Sequence edits at the interface of a nanobody and an isomerase

The target was 2-hydroxychromene-2-carboxylate isomerase from Candidatus Pelagibacterales.

Target sequence: MANKKIDFYFDISSPYSYLAHTQIRKYEKETGEKINYMPIFLGGLHRLADITAPGLNPLRGKYLIKDLKLFADKYKIKYQFNRYFPIKTIQIMRGAIVAGQNDYFQNYIDKFFIAAWVDSLNLNDEKIFEKFLKNMDINYSDFAKKLSDPTIKDELKDRTDTAFKKGIFGAPTFLVNEKMFWGQDRLEFVFKEAKK

Starting nanobody, numbered sequentially along the chain: QVQLQESGGGLVQAGGSLRLSCAASEHKYEIFISGWFRQAPGKEREFVAAITWPAGSAYYADSVKGRFTISRDNAKRTQYLQMSSLKPEDTAVYYCAAVAVPPGGSLNDGDLYWGQGTQVTVSS

Predicted structure:
């Protein structure tokens, strides 16, 4: 019996979304199933939910870095906390909408997750962002023009608003069989639910 | 090894203001995040405010939002806590804290450093 469709809500700004992404890509390779990648803007979602971003302070920051490494070691994946955190991802996530209208969506997402959480690039720097797009054979001038299109801006906002109306308040979040699972450490339950 | 030195504590009347400073030694260490914690007599140490480096994103405890502002000066390797509208409940020893990374290290090599603390007393 075919597995049920999993919707994966994510933002490149989320290191736990990166961890989830690695396990999602492994699942797709092992099962042949395709998971529905759902770009949202986490900053917008937090504002809608009246949630302060996870209380990053020296104590929590040290623990967060260690906790992410524990999972990265468990999954046997490369990981490095982004030195320039927090990452301003509004343009990156609008770019995911643009990439979704073209034939490079998954490559775009894969490469940006690696840039953020393996290579620790300063994605807040416009010149670094431009160079990274060029290395993916994306014409920066054309891409930048598309990012300024009100319909692209509205689409990301609409996706974020819709996610919030479904009860989604953070990333990564998974929907399967109309059930919601929040956090990369819930993937075991997500995969079990998909098999039902 | 990084040392953190607080200054600017003291006695102030309710409604008044103080500015705390915290300077970091060891110019080769990179600060990732720094902030302030406070501890009143008989209470647990609690978070007050934090700021990331280089991004400069600030985070506040609910009890101080709108009254306290954290900032940093990269050149002086110093963070500041501007405290306004002070209340007797803000009376505490304020501790500077930072996660700093040795030269050539990753954030996984970073460690947490604490200052000695500076007393802030708010009289009614």
């Amino acid at each position: 019996m075919a597995n049920k469709k999993i919707d994966f809500y994510f933002d490149i700004s989320s290191p736990y979304s990166y961890l989830a992404h690695t396990q999602i890509r492994k699942y797709e390779k092992e099962t042949g199933e395709k998971i529905n990648y759902m770009p949202i803007f986490l900053g917008g979602l937090h504002r809608l939910a009246d949630i302060t971003a996870p209380g990053l302070n020296p104590l929590r920051g040290k623990y967060l870095i260690k906790d992410l490494k524990l999972f990265a070691d468990k999954y046997k994946i490369k990981y490095q906390f982004n030195r320039y955190f927090p990452i301003k991802t509004i343009q990156i996530m609008r770019g995911a909408i643009v990439a979704g209208q073209n034939d490079y969506f998954q490559n775009y997402i894969d490469k940006f997750f690696i840039a953020a959480w393996v290579d620790s690039l300063n994605l807040n720097d416009e010149k670094i962002f431009e160079k990274f797009l060029k290395n993916m054979d994306i014409n920066y001038s054309d891409f930048a023009k598309k990012l300024s299109d009100p319909t692209i801006k509205d689409e990301l906002k609409d996706r974020t608003d819709t996610a919030f109306k479904k009860g989604i308040f953070g990333a990564p979040t998974f929907l399967v069989n109309e059930k919601m699972f929040w956090g990369q450490d819930r993937l075991e339950f997500v995969f079990k639910e998909a098999k039902k | 090894q990084v040392q953190l030195q607080e200054s600017g504590g003291g006695l102030v009347q309710a409604g008044g203001s103080l500015r705390l400073s915290c300077a970091a030694s060891e110019h080769k260490y990179e600060i990732f995040i720094s902030g302030w914690f406070r501890q009143a007599p008989g209470k647990e140490r609690e978070f007050v405010a934090a700021i990331t480096w280089p991004a400069g994103s600030a985070y506040y405890a609910d009890s101080v939002k709108g009254r306290f502002t954290i900032s940093r000066d990269n050149a002086k390797r110093t963070q500041y806590l501007q405290m306004s509208s002070l209340k007797p409940e803000d009376t505490a020893v304020y501790y500077c804290a930072a996660v700093a990374v040795p030269p050539g290290g990753s954030l996984n090599d970073g460690d947490l450093y604490w200052g000695q603390g500076t007393q802030v007393t708010v009289s009614s």

All complexes were modelled, and all binding outcomes were predicted from those models rather than measured.

Step 1. Predicted binding with E30D/V99E worsened sharply, and the starting design remained the parent. In the binder, E30 of CDR1 had formed a salt bridge with target R83, and V99 of CDR3 had rested against target P58. The variant could not be placed reliably. Aspartate may have been too short for the bridge, or glutamate too polar for the proline ring.

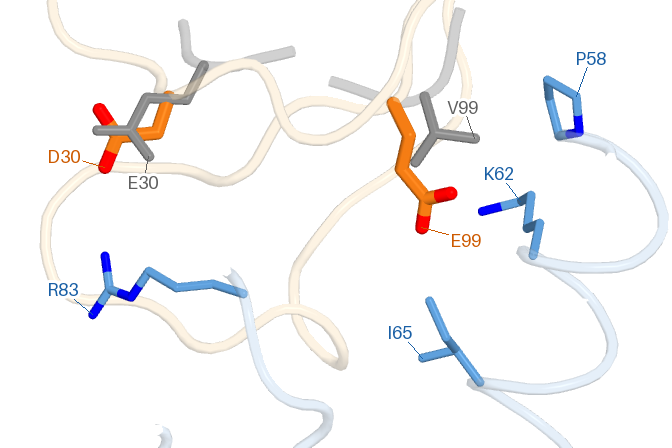
V99E/E30D near target P58 and R83, with old side chains in gray, new ones in orange and target residues in blue. These views use one predicted model apiece and draw its polar contacts as dashes; a bond that most other predictions lack is treated as absent in the text.

Step 2. In the computational screen, F32L/P103R was predicted to weaken binding and was dropped. F32 in CDR1 had lain against target I65 and F81, whereas leucine only grazed I65. Binder position 103 made no lasting contact with either side chain. Reduced hydrophobic packing was a possible cause, but so was a CDR3 loosened by losing a proline.

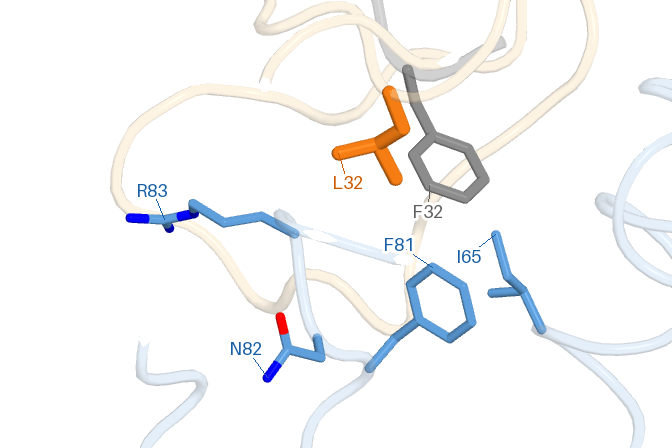
F32L beside target I65, F81 and R83.

Step 3. The computed affinity conferred by F32L/T52S trailed far behind that of the parent, which was retained. The edits trimmed side chains that had met target I65 and F81 (binder F32) and target P86 (binder T52, in CDR2). No dependable binding arrangement emerged, so neither edit could be singled out.

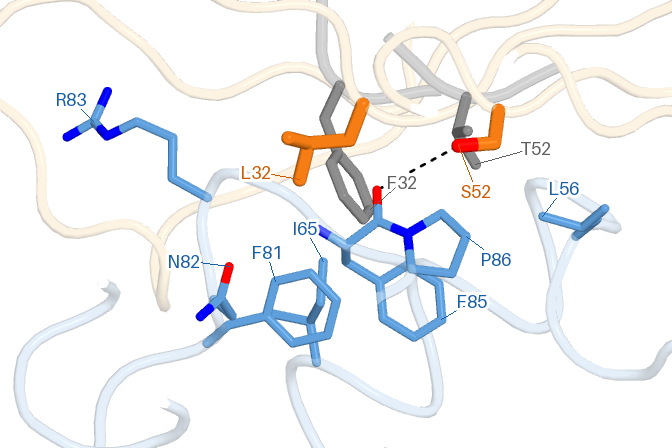
F32L/T52S with target I65, F81 and P86.

Step 4. With I33F/L107T in place, the binder was predicted to grip the target more tightly, and this variant became the parent. I33 in CDR1 had touched target L56, N57 and P58, while the larger phenylalanine reached target G61, F81 and F85. In CDR3, T107 kept leucine's contacts with target F81 and R83 and added a hydrogen bond to the F81 backbone. Binder N108 also gained one to the backbone of target Y79. Aromatic packing and backbone bonding may both have contributed.

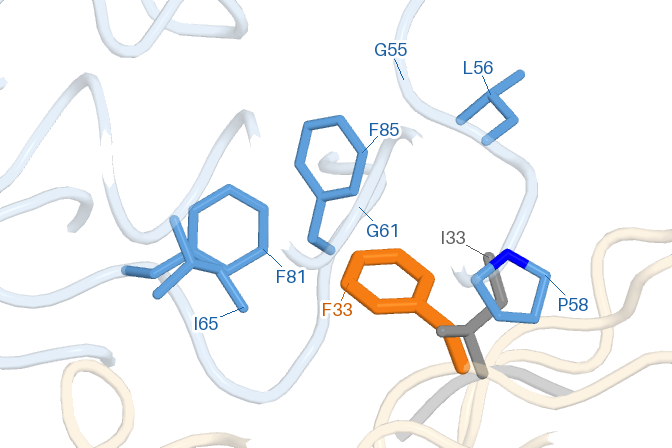
I33F among target L56, P58, G61, F81 and F85.

Step 5. When S106Q/T107W was introduced into the parent, predicted binding was greatly weakened, and the pair was discarded. Binder S106 had only brushed target Q80, but T107 had bonded to the backbone of target F81. The variant's placement was uncertain, although tryptophan lacks threonine's hydroxyl and may have been too bulky so near the target's main chain.

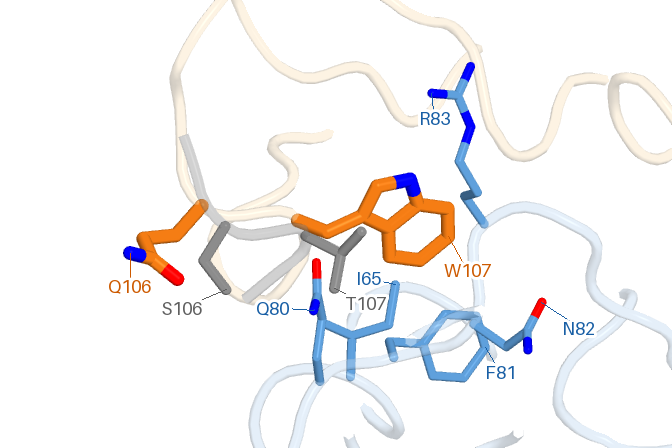
T107W/S106Q near target Q80, F81 and R83.

Step 6. Modelled binding with Y59L/L112N deteriorated markedly, leaving the parent unchanged. Y59 in CDR2 had contacted target L56, and L112 in CDR3 had covered P58 and K62 on a target helix. No convincing complex formed. Polar asparagine would plausibly suit that proline and lysine stem poorly, though losing the tyrosine ring could also have mattered.

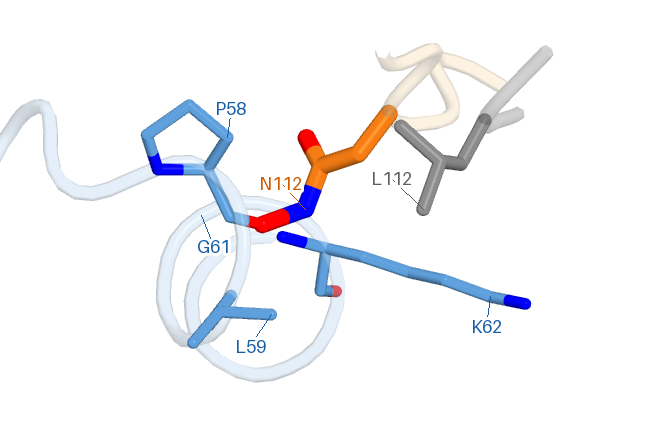
L112N facing target P58, L59, G61 and K62.

Step 7. In the screen, S57I/L112N was predicted to weaken binding severely and was set aside. S57 in CDR2 had sat against target P86, and the variant again lacked a reliable orientation. The recurrence of L112N suggested that the target helix needed a nonpolar partner there, although that edit was never tested alone.

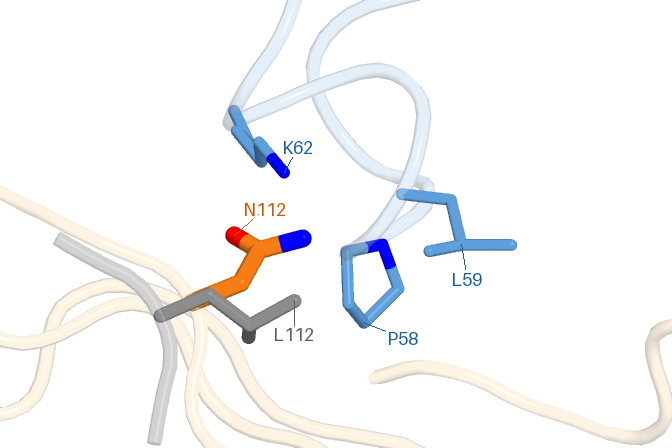
L112N beside target P58, L59 and K62.

Step 8. The expected affinity with F32K/F33R fell far below the parent's, and the edits were rejected. Binder F32 had leaned on target R83, and F33 on target G61, F81 and F85. The new contacts could not be established, but exchanging aromatic rings for cations near target K62 and R83 probably cost packing and added repulsion.

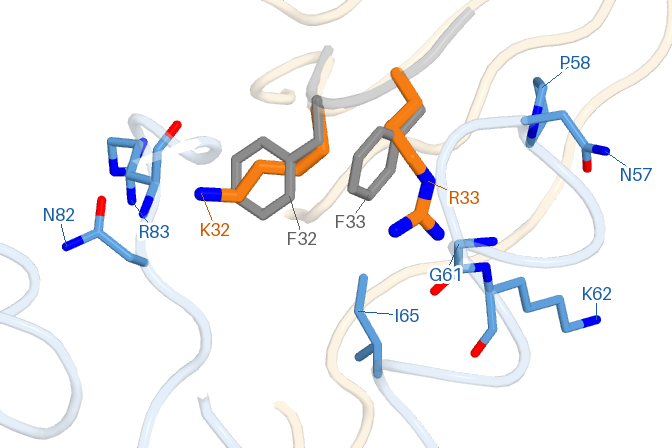
F33R/F32K laid onto the parent's pose, near target G61, K62, I65 and R83.

Step 9. Once F32L/P54Q was made, the modelled binder bound more tightly, and both edits were carried forward. L32 only skimmed target I65 and R83. In CDR2, Q54 preserved proline's contact with target Y84 and extended to target R83, while binder Y59 picked up target P54. Since F32L had accompanied losses in steps 2 and 3, the gain may have come from glutamine's reach, or from F33 making a neighbouring ring dispensable.

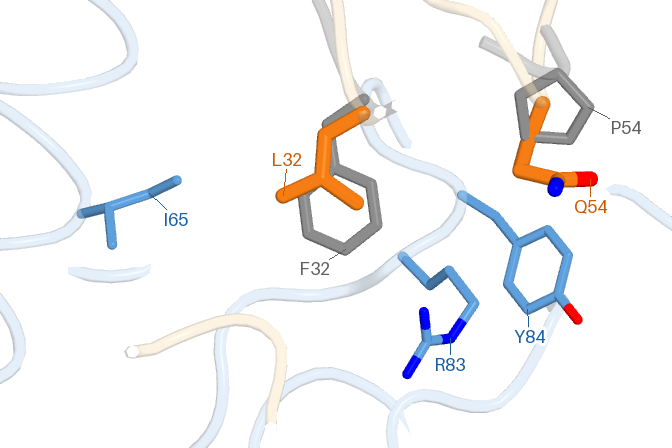
F32L/P54Q with target I65, R83 and Y84.

Step 10. When N108S/G110L entered the parent, computed binding was weakened, and the pair was not kept. Binder N108 had hydrogen-bonded to the backbone of target Y79 and F81. Serine stayed against target K69 but bonded instead to target K66, through its own backbone. L110 retained glycine's backbone bond to target K66 and added packing along that helix, which apparently did not make up for the lost asparagine bonds.

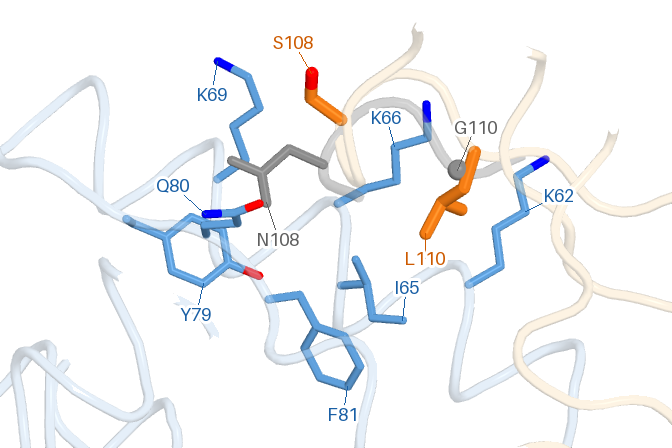
N108S/G110L near target K62, K66, K69, Y79 and F81.

Step 11. Predicted binding with T52V/A55V worsened greatly, so the parent stood. Binder V55 settled against target Y84, but V52 made only glancing contact with target P86, where threonine had packed. Binder S57 also lost that proline. The added nonpolar bulk may have shifted CDR2 along this target loop.

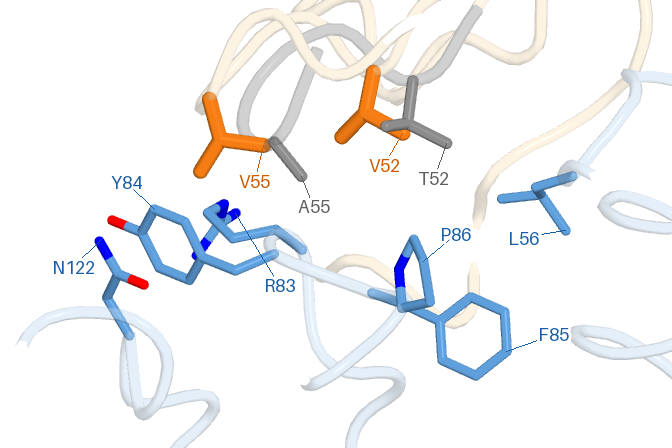
T52V/A55V beside target Y84, F85 and P86.

Step 12. In the screen, L32R/G110N was predicted to reduce binding substantially and was abandoned. Binder R32 gained packing on target F81 and R83 and hydrogen bonds to the backbone of target N82 and R83. However, N110 met target I65 without glycine's backbone bond to target K66, and binder F33 lost target L56. These mixed changes did not readily explain so large a loss, though CDR3 may have needed glycine's flexibility.

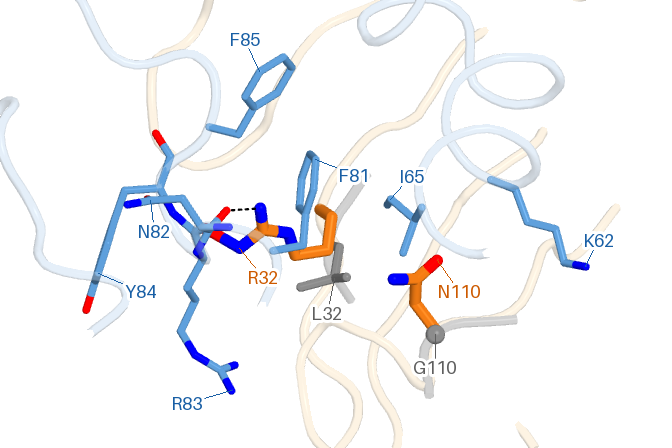
L32R/G110N with target I65, F81, N82 and R83.

Step 13. The predicted affinity conferred by A98L/D111L trailed that of the parent, which was kept. Binder position 98 scarcely reached target P58 in either form. L111 gave up aspartate's salt bridge to target K62 without finding another partner, and binder G110 lost its bond to target K66. Removal of the charge seemed the likelier cause.

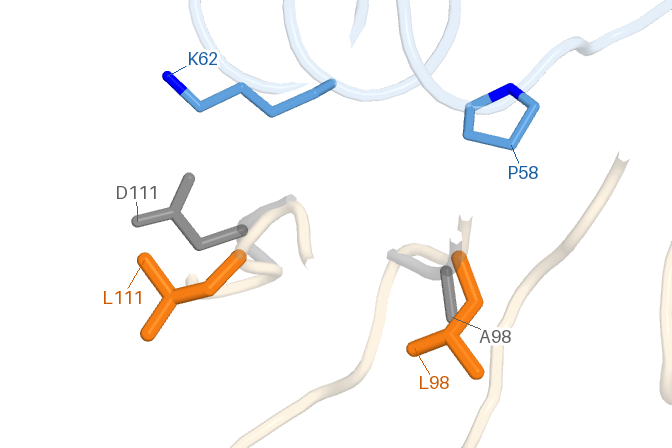
D111L/A98L near target P58 and K62.

Step 14. With A50W/D111K installed, the binder was expected to bind far more loosely, and the variant was discarded. In CDR2, W50 met target P58 where alanine had met target N57, and binder F33 lost target L56, G61 and I65, as though wedged away by the indole. K111 made no stable contact, replacing the salt-bridge partner of target K62 with a like charge.

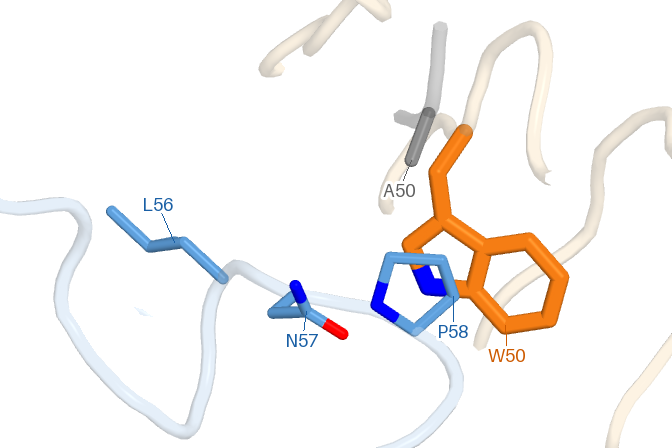
A50W beside target L56, N57 and P58.

Step 15. When T52S/Y59H was introduced, predicted binding was improved, giving a new parent. Binder Y59 had lain on target P54 and G55, whereas the smaller histidine ring met target T52 and L56. Binder A50 also shifted from target N57 to L56, and S52 lightly touched target L56, F85 and P86. A better fit of CDR2 around that leucine was plausible, particularly as T52S had accompanied a loss in the different setting of step 3.

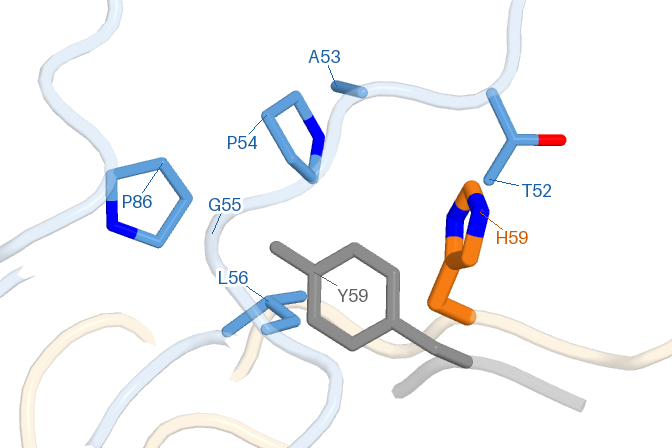
Y59H among target T52, P54, G55 and L56.

Step 16. Computed binding with F33Y/A97L declined steeply, and neither edit was retained. Binder Y33 hydrogen-bonded to the backbone of target G55 but lacked phenylalanine's contacts with target L56 and I65. In CDR3, L97 remained on target P58, which framework F37 no longer touched. Either enlargement could have crowded the snug fit around this proline.

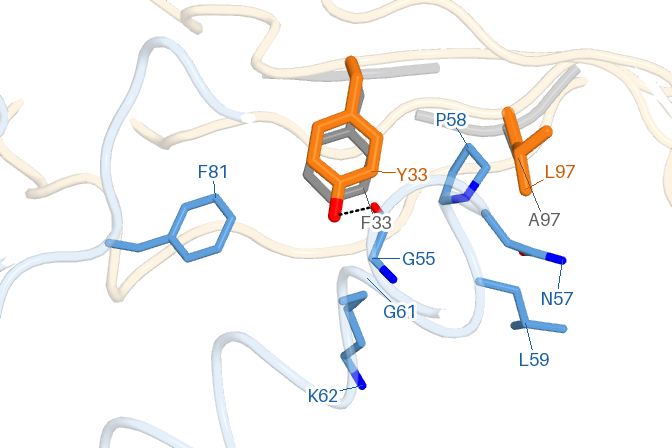
F33Y/A97L near target G55, P58, G61 and F81.

Step 17. In the screen, Q54R/N108D was predicted to weaken binding greatly, and the parent was retained. Binder R54 hydrogen-bonded to target Y84 but brought positive charge close to target R83. D108, like serine earlier, lost the bonds to the backbone of target Y79 and F81, probably because it lacked asparagine's amide donor. Both effects may have counted.

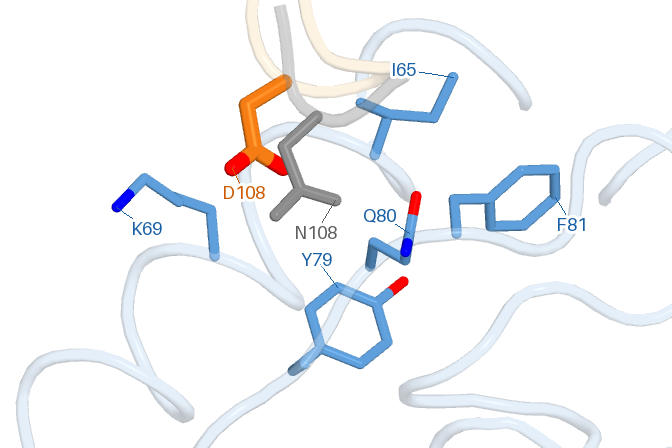
N108D with target K69, Y79 and F81.

The best design came from step 15. It carried F32L/I33F/T52S/P54Q/Y59H/L107T and was predicted to bind far better than the start, with a confidently modelled interface.

Final sequence: QVQLQESGGGLVQAGGSLRLSCAASEHKYEILFSGWFRQAPGKEREFVAAISWQAGSAHYADSVKGRFTISRDNAKRTQYLQMSSLKPEDTAVYYCAAVAVPPGGSTNDGDLYWGQGTQVTVSS

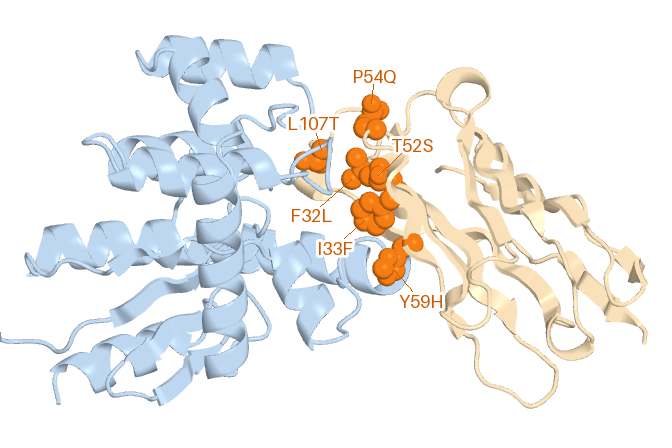
The final complex, with the target in pale blue, the binder in pale orange and side chains differing from the start as orange spheres.

Because edits came in pairs, preferences at single positions remained inferences. The predictions favored close nonpolar packing around target P58, supplied by binder F33, F37, A97, V99 and L112, with F33 also reaching target I65 and F81. They favored neutral hydrogen-bonding side chains, T107 and N108, along the backbone of target Y79 and F81, and glycine at binder position 110. The acidic E30 and D111 paired with target R83 and K62, respectively. In CDR2, the preferred combination was small residues at 50, 52, 55 and 57, glutamine at 54 and histidine at 59.

The predictions disfavored new positive charge near target K62 or R83, polar replacements against target P58, and extra bulk at binder positions 50, 97 and 107. New contacts often failed to help when they came at the expense of this core packing or the CDR3 bonds to the target backbone.